The surface that the binder covers is a ridge of mixed character on a bacterial DUF6036 domain-containing protein, the target. At its center runs a strand, Val79 to Ile82, whose exposed backbone can pair with a strand from a partner. On one side lie Phe61, the small loop residues Gly62, Ala63 and Pro64, then Lys67 and Phe68. On the other lie Gly83 and Val84, with the positively charged Arg88 nearby.

Target sequence: MLSKDYRDILSDLSNSGAEYLLVGAYALASHGLVRATADIDLWVNPTAANAERVAEALAAFGAPADKFSAATFTELDQVLQIGVAPLRIDILTSVSGLQFGAAWARKVIVDLDGLSVPVLCLDDLATNKRATGRPQDIVDLRWLDDSKS

The binder is a minibinder of 73 residues, and the design it starts from reads as follows.

Starting binder sequence: SNIILPNGAGGEWYMITFEEMRELFEKYLDDPRNPTEEERRRLADAIMERMGIDLDDPEIRKLVYALIEDFYQ

Co-folded model of the target and the binder:
């Protein structure tokens, strides 16, 4: 079950026509492979046109426009953190080891609480985990490698 | 990279950059993995002041303490 805030941000991004991919631990959970976490990671396409749609989605979500601009979402390696655990939302412009266009072409659409959510595919999740290499990422990789057969 | 927090009354949001957070952690914490209670209190006060939050607001102070714990991880 998605929290109200998580459902709202996903719905707002979809309603604005923003291109985004669910990544991180919540993406793993949507594939049915690992325990869910208390945060959600959303990778947005860092183009000028998409940045406008992301800003529109955030405004609909209730975030004040004077705290960010569309230009913020065109810069690589940026994170906007909304809130704190256990209801933290991260909006990312980069994911280690991946390029948005290629990952978008390989995306998987998953039904989460009646929402059609674009999710990073299992191969790309493994690529991302290999690129970050943190201890938890190595644990996740073992599960991902077992699931790809 | 930025952090935004909604206030307890809704409608207003507070912001701090990751760089500002790192600067405050360096200034107020001797060991970020094991801060003393006094270090955490002073750090929380400094974060709230930077974000423009009333230091007497106990609900927002709880969020700032959660932010301190969340940021290091």
């Amino acid at each position: 079950m998605l929290s109200k805030d998580y459902r709202d941000i996903l719905s707002d991004l979809s309603n604005s026509g923003a291109e985004y991919l669910l990544v991180g631990a919540y993406a793993l959970a949507s594939h049915g492979l690992v325990r869910a976490t208390a945060d959600i990671d959303l990778w947005v396409n860092p183009t000028a046109a998409n940045a406008e749609r992301v800003a529109e989605a955030l405004a609909a979500f209730g975030a004040p426009a004077d705290k960010f601009s569309a230009a913020t979402f065109t810069e690589l390696d940026q994170v906007l953190q909304i809130g704190v655990a256990p209801l933290r939302i991260d909006i990312l412009t980069s994911v280690s080891g991946l390029q948005f266009g290629a990952a978008w072409a390989r995306k998987v659409i998953v039904d989460l609480d009646g929402l059609s959510v674009p999710v990073l595919c299992l191969d790309d999740l493994a690529t991302n985990k290999r690129a970050t290499g943190r201890p938890q990422d190595i644990v996740d990789l073992r599960w991902l490698d077992d699931s790809k057969s | 990279s930025n952090i935004i927090l909604p206030n307890g009354a809704g409608g207003e949001w507070y912001m701090i950059t990751f760089e500002e957070m790192r600067e405050l952690f360096e200034k107020y914490l001797d060991d970020p993995r094991n801060p003393t209670e006094e270090e955490r209190r002073r750090l929380a006060d400094a974060i709230m002041e930077r974000m423009g939050i009333d230091l007497d607001d106990p609900e927002i102070r709880k969020l700032v303490y959660a932010l301190i714990e969340d940021f290091y991880q």

The structures here are computed, not measured, and so is every effect on binding, judged from how a structure prediction model rates the interface.

In the starting model, the binder's first strand lies along the target's strand. Asn2 and Ile4 make backbone hydrogen bonds to it, Ile4 also packs against Leu80 and Ile82, Ile3 rests on Gln81, and Leu5 sits over Gly83. Ser1, just before the strand, bonds to Gln78 and Val79. From the binder's second strand, Trp13 covers Phe61 through Pro64 and Ile82, while Met15 lies on Lys67. From its last helix, Ala66 and Leu67 touch Val84, and Asp70 forms a salt bridge with Arg88. This design is the first incumbent, the one each mutant must beat.

The first mutant is W13L + M15Y, and the pair is predicted to be severely damaging. In the incumbent, Trp13 packs broadly over the Gly62 loop and its side chain hydrogen-bonds to the backbone of Gly62; Met15 lies on Lys67. With both replaced, the model no longer settles on a reliable placement. One likely factor is that leucine is smaller and has no polar group with which to make the bond to Gly62. The starting design remains the incumbent.

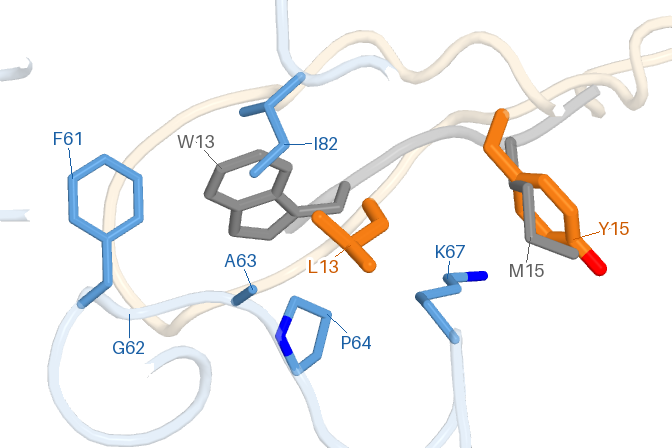
Close-up of W13L and M15Y laid onto the earlier design's pose, near target residues Phe61 to Pro64, Lys67 and Ile82, with the old side chains gray, the new ones orange and the target's residues blue. Throughout, dashed lines are the polar contacts of just the one model drawn; the description keeps to bonds found in a majority of the models.

The mutant L5F + F18Y scores below the incumbent. Phe5 packs on the target's Val84, where Leu5 had covered Gly83. On the first helix, Phe18 only grazes Val79 and Gln81, whereas Tyr18 hydrogen-bonds to Gln81. That new bond does not rescue the pair; perhaps the larger ring at position 5 fits less well beside Gly83. Both replacements are dropped.

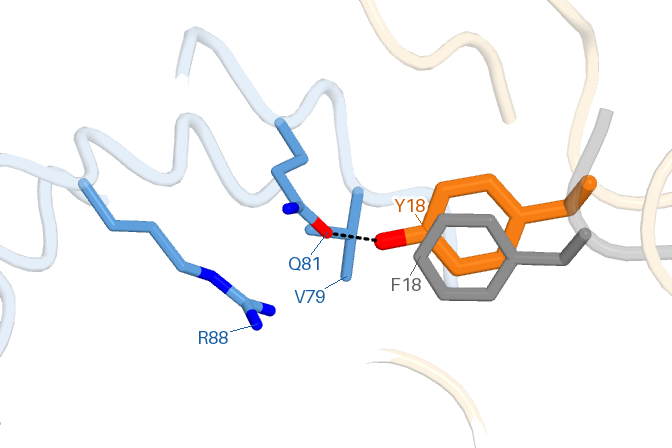
Close-up of F18Y beside target residues Val79, Gln81 and Arg88.

N2I + F71W + Y72A is predicted to be beneficial. Asn2 touches the target only through backbone bonds to Val79 and Gln81. Ile2 keeps those and adds packing on Phe68 and Leu80, a plausible gain, since a greasy side chain suits these greasy neighbors better than a polar one. On the last helix, Trp71 gains a hydrogen bond to Gln81, while position 72 has no steady contact before or after. The three came together, so their shares are unknown. All are carried forward in the new incumbent.

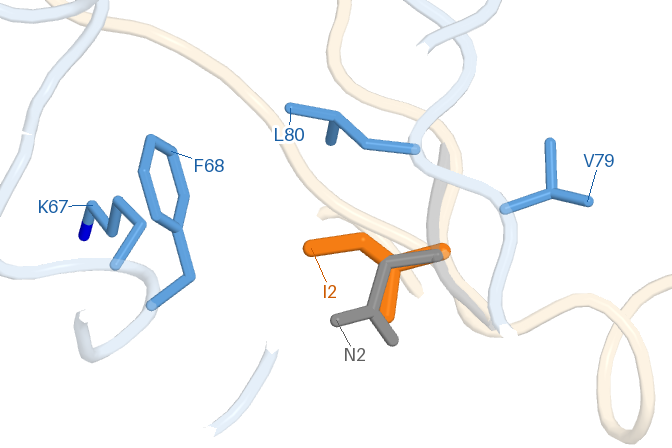
Close-up of N2I beside target residues Lys67, Phe68, Val79 and Leu80.

Four replacements make up I2L + I4L + L5D + L67A, and predicted binding is much weaker. Before the change, Ile2 packs on Phe68 and Leu80, Ile4 on Leu80 and Ile82, Leu5 on Gly83, and Leu67 on Val84. Afterwards the model offers no dependable arrangement of the two proteins. Asp5 may contribute, because it puts a charge where a greasy side chain had been packed, but the group cannot be untangled. The incumbent stands.

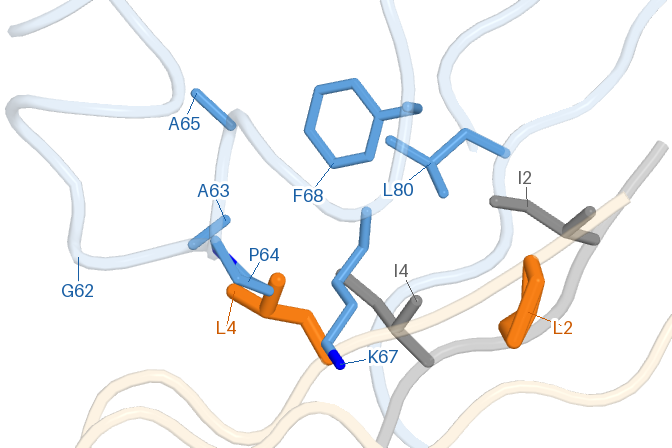
Close-up of I4L and I2L laid onto the earlier design's pose, near target residues Gly62 to Ala65, Lys67, Phe68 and Leu80.

In S1Q + I2N, both replacements fall at the start of the binder, and together they are predicted to be highly deleterious. Ser1 bonds to Gln78 through its backbone and to the backbone of Val79 through its side chain; Ile2 packs on Phe68 and Leu80. In the mutant, the docked position becomes too uncertain to read contacts from. Returning position 2 to polar asparagine probably costs the greasy packing, though Gln1 may matter as well. Neither replacement is kept.

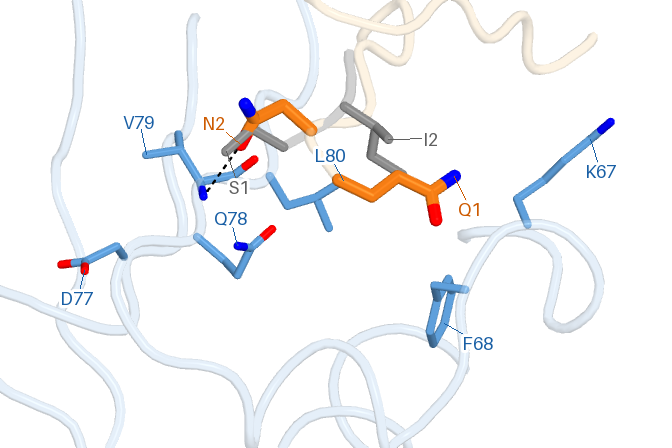
Close-up of I2N and S1Q near target residues Lys67, Phe68, Asp77, Gln78, Val79 and Leu80.

The mutant G8P + P35M scores above the incumbent. Both positions lie in binder loops, and neither has a steady contact with the target before or after. The one shift at the interface is that Trp13 now packs on Phe61 as well. Nothing in the contacts shows how such distant replacements would bring that about, so the gain is best left unexplained. Both are carried forward.

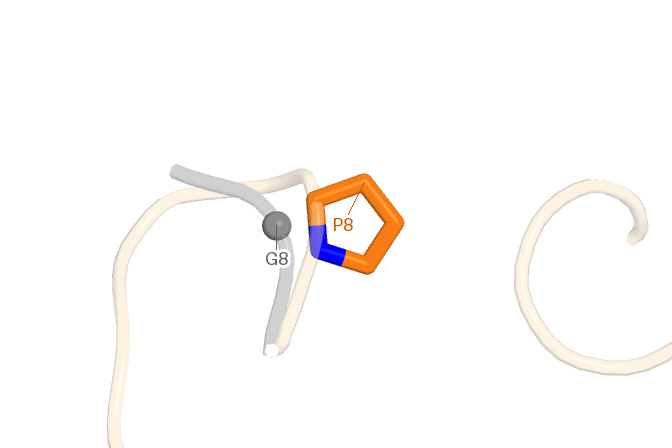
Close-up of G8P, with no target residue close enough to be drawn.

With G10T + E26D, predicted binding is stronger again. Position 10 is in a loop and position 26 on the first helix, and both stay clear of the target. Trp13 loses its packing on Phe61 here, yet the prediction still improves, so that contact cannot account for the result. The contacts offer no other reason. Thr10 and Asp26 join the incumbent.

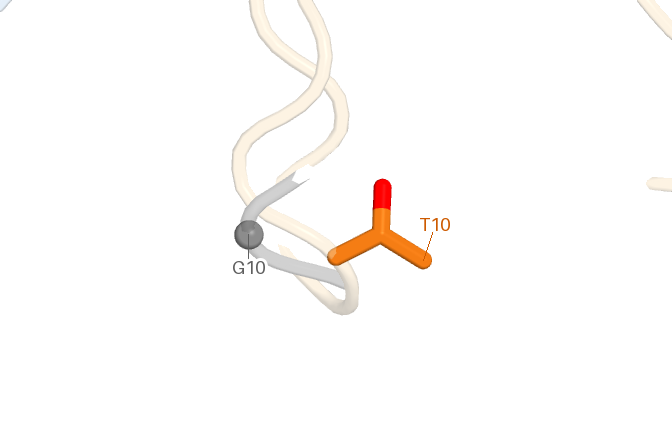
Close-up of G10T, with no target residue close enough to be drawn.

I2N + E12K + D26E + W71F is predicted to be harmful. Asn2 keeps the backbone bonds to Val79 and Gln81 but loses Ile2's packing on Phe68 and Leu80. Phe71 gives up Trp71's hydrogen bond to Gln81, and Phe18 no longer packs on that same residue. Positions 12 and 26 do not touch the target. The lost greasy packing at position 2 is a reasonable suspect, but it is not isolated. The incumbent is unchanged.

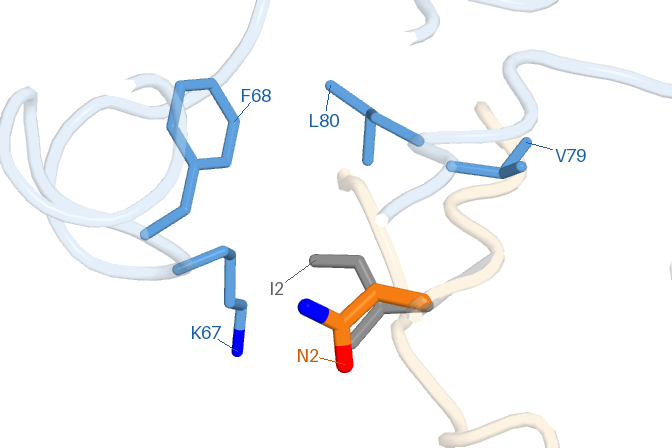
Close-up of I2N near target residues Lys67, Phe68, Val79 and Leu80.

The mutant I2F + I4K + M15Q + D70Q scores far below the incumbent. It alters Ile2 and Ile4, both packed on the target's strand, along with Met15 on Lys67 and Asp70, which pairs with Arg88. No trustworthy interface emerges from the model. Gln70 is neutral, so it cannot keep the salt bridge, and that loss may be part of the damage. All four are discarded.

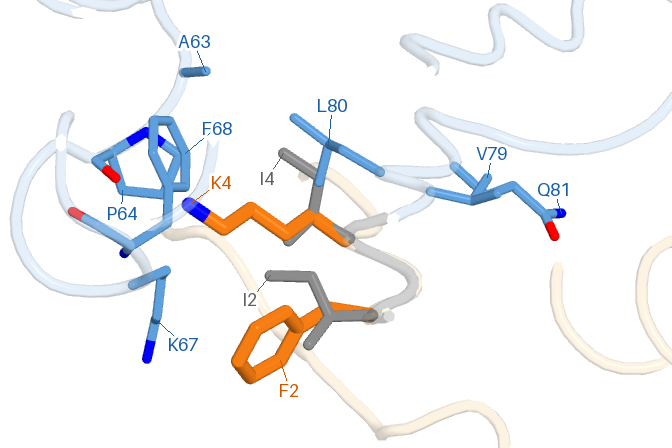
Close-up of I4K and I2F laid onto the earlier design's pose, near target residues Ala63, Pro64, Lys67, Phe68 and Val79 to Gln81.

I4R + L5F + A66E + L67A is predicted to be strongly damaging. The incumbent has Ile4 against Leu80 and Ile82, Leu5 on Gly83, and both Ala66 and Leu67 on Val84. Once they are replaced, the predicted docking is no longer dependable. Arg4 carries a charge into a greasy spot, which is a likely problem, though three other replacements accompany it. The incumbent holds.

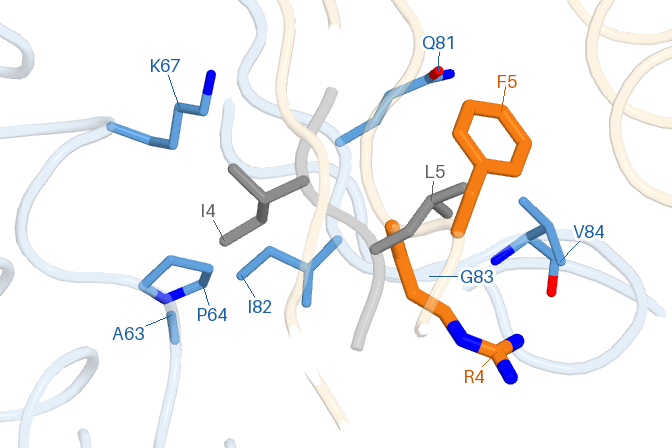
Close-up of I4R and L5F near target residues Ala63, Pro64, Lys67 and Gln81 to Val84.

For I4T + L63F, predicted binding is weaker. Thr4 keeps the backbone bonds to Gln81 and Gly83, and its side chain adds a bond to the backbone of Gln81. It packs on Phe68, however, and no longer on Leu80 and Ile82. Around it, Pro6 and Trp13 gain contacts while Ser1, Ile2 and Phe18 lose some. Phe63, like Leu63, only brushes Val84. Threonine's smaller, more polar side chain probably fills the spot less well. Neither replacement is kept.

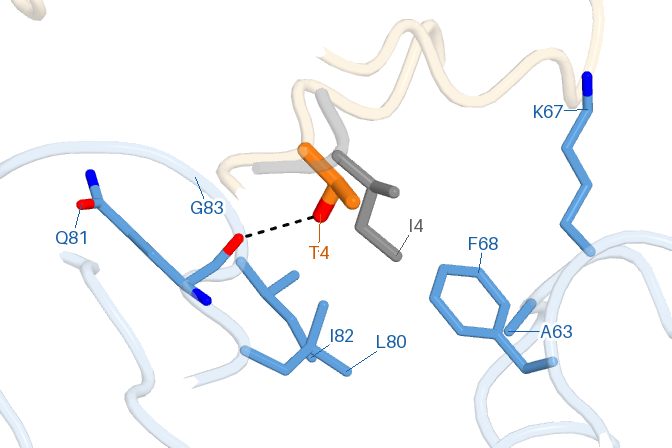
Close-up of I4T near target residues Ala63, Lys67, Phe68 and Leu80 to Gly83.

K27E + E59D is predicted to be neutral. Position 27 is on the first helix and position 59 on the last, and neither meets the target in either version. Glu27 reverses a charge and Asp59 merely shortens an acidic side chain. With both so far from the interface, a flat result is unsurprising. The incumbent stays as it is.

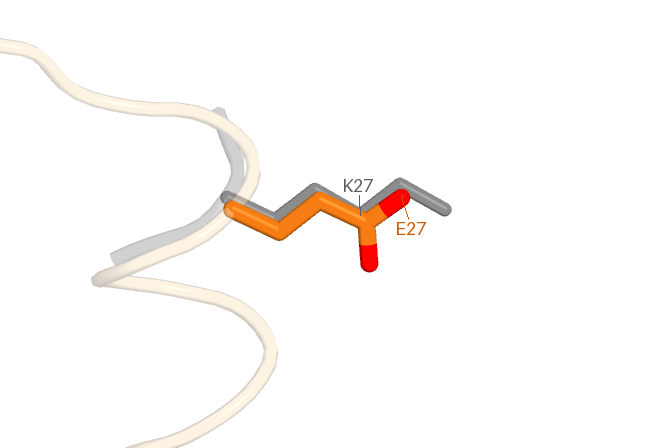
Close-up of K27E, with no target residue close enough to be drawn.

The mutant I3F + L63N is predicted to be markedly deleterious. Phe3 still packs on Gln81, just as Ile3 does, and Asn63 still only skims Val84. The neighbors change more: Ser1 loses Val79, Ile2 loses Phe68 and Leu5 loses Gly83, although Ile4 gains Phe68. The bulk of phenylalanine may disturb the strand around it. The incumbent keeps Ile3 and Leu63.

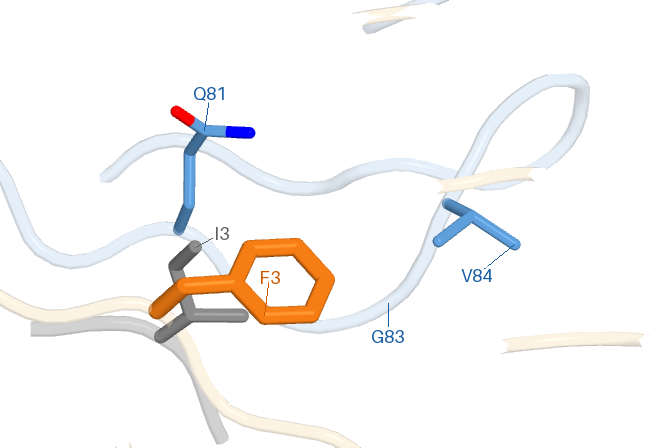
Close-up of I3F near target residues Gln81, Gly83 and Val84.

N7L + F18R + W71F scores well below the incumbent. Phe18 packs on Val79 and Gln81; Arg18 hydrogen-bonds to Gln81 but brings a positive charge close to the target's Arg88, and this repulsion is a plausible cost. Phe71 again lacks tryptophan's bond to Gln81. Ser1 and Ile2 also lose packing, while position 7 touches nothing in either version. None of the three is carried forward.

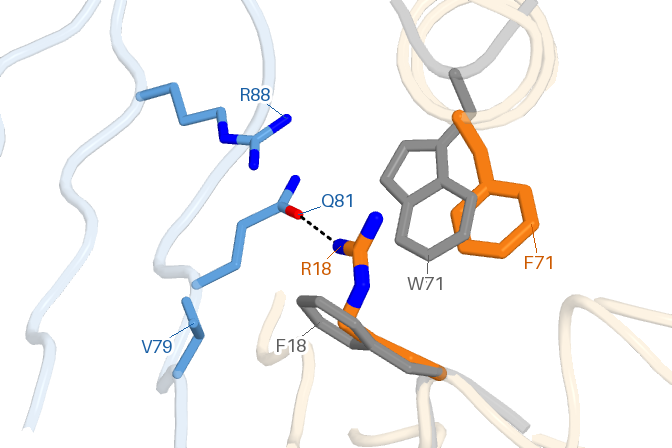
Close-up of F18R and W71F near target residues Val79, Gln81 and Arg88.

I4W + L67K is predicted to be very harmful, even though both new side chains make more contacts. Trp4 holds Leu80 and Ile82 and also reaches Lys67 and Phe68. Lys67 of the binder stays on Val84 and bonds to Gln81 and the backbone of Gly83. Yet it also sets a positive charge near Arg88, which may count against it, and Ser1, Ile2 and Ile3 all lose packing. The incumbent survives.

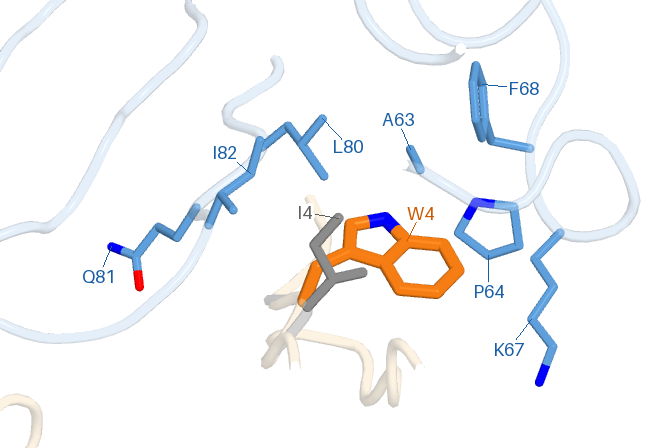
Close-up of I4W near target residues Ala63, Pro64, Lys67, Phe68 and Leu80 to Ile82.

With I4M + W13Q, predicted binding is much weaker. Met4 keeps its backbone bonds and its hold on Ile82 but trades Leu80 for Ala63. Gln13 touches only Pro64, losing tryptophan's packing on Gly62, Ala63 and Ile82 and its bond to the backbone of Gly62. Glutamine is probably too small to cover the same area. Both replacements are rejected.

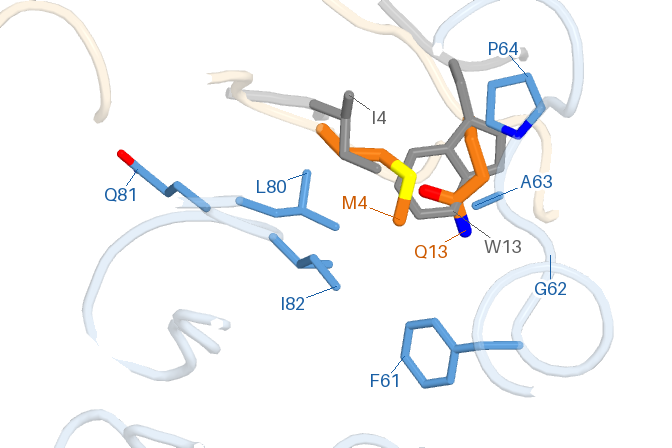
Close-up of I4M and W13Q near target residues Phe61 to Pro64 and Leu80 to Ile82.

P6K + R22D + E37D + I60M is predicted to be advantageous. None of the four positions has a steady contact with the target, before or after. The only interface change is a loss, as Phe18 stops packing on Gln81, so the contacts do not explain the improvement. All four replacements enter the incumbent.

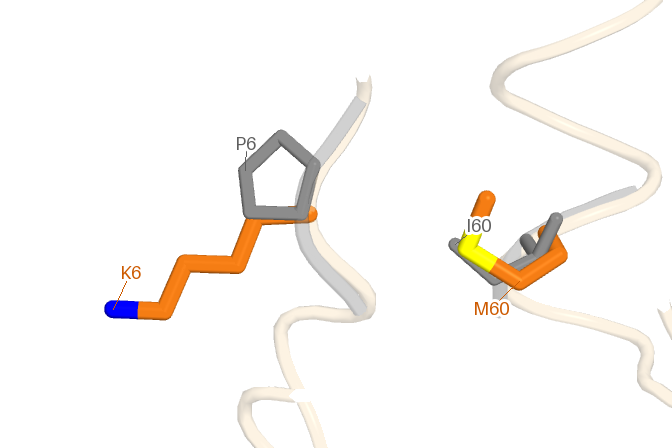
Close-up of P6K and I60M, with no target residue close enough to be drawn.

The mutant L5H + L67I + D70S scores far below the incumbent. His5 stays on Gly83, reaches Val84 and adds a bond to the backbone of Gly83. Ile67 packs on Val84 as leucine does. Ser70 can still hydrogen-bond to Arg88, but being neutral it cannot form aspartate's salt bridge, a likely loss. Ser1 also leaves Val79. The incumbent is retained.

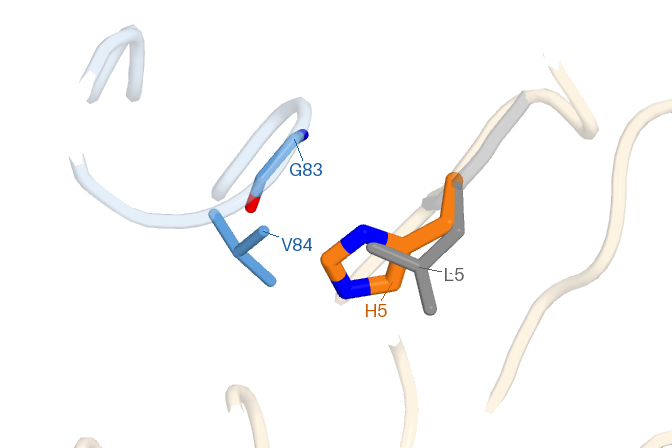
Close-up of L5H near target residues Gly83 and Val84.

The overall best is therefore the design that took in P6K + R22D + E37D + I60M, on top of N2I + F71W + Y72A, G8P + P35M and G10T + E26D. It is predicted to bind far better than the starting design.

Final binder sequence: SIIILKNPATGEWYMITFEEMDELFDKYLDDPRNMTDEERRRLADAIMERMGIDLDDPEMRKLVYALIEDWAQ

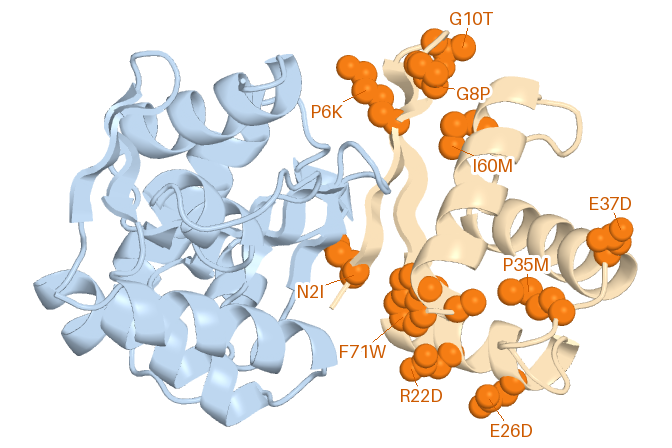
The whole final complex, with the target pale blue, the binder pale orange and the side chains that differ from the start shown as orange spheres.

What this target wants, as far as the predictions go, is a greasy strand laid along Val79 to Gly83. They favor isoleucine at position 2, where it meets Phe68 and Leu80; mutants that return it to asparagine fare worse. At position 4 they favor isoleucine against Leu80 and Ile82: leucine, methionine, threonine, tryptophan, lysine and arginine all appear in weaker mutants. Isoleucine at 3 and leucine at 5 also hold their places, and extra bulk, polarity or charge there is best avoided. Ser1 looks worth keeping, though its one replacement came alongside another.

Beside the strand, the predictions favor a large aromatic side chain that can also hydrogen-bond, namely Trp13, over the loop from Gly62 to Pro64. Met15 on Lys67 and the small Ala66 on Val84 are kept too, on thinner evidence. Near Arg88, they favor a negative charge at position 70, greasy side chains at 18 and 67, and no added positive charge. Tryptophan at 71 is less certain, since its bond to Gln81 is absent from the final model.

Two cautions apply. Every mutant combined several replacements, so each lesson is a pattern and not an isolated effect. And more contacts did not reliably mean a better prediction, while several groups of replacements away from the target raised it for reasons the contacts do not reveal.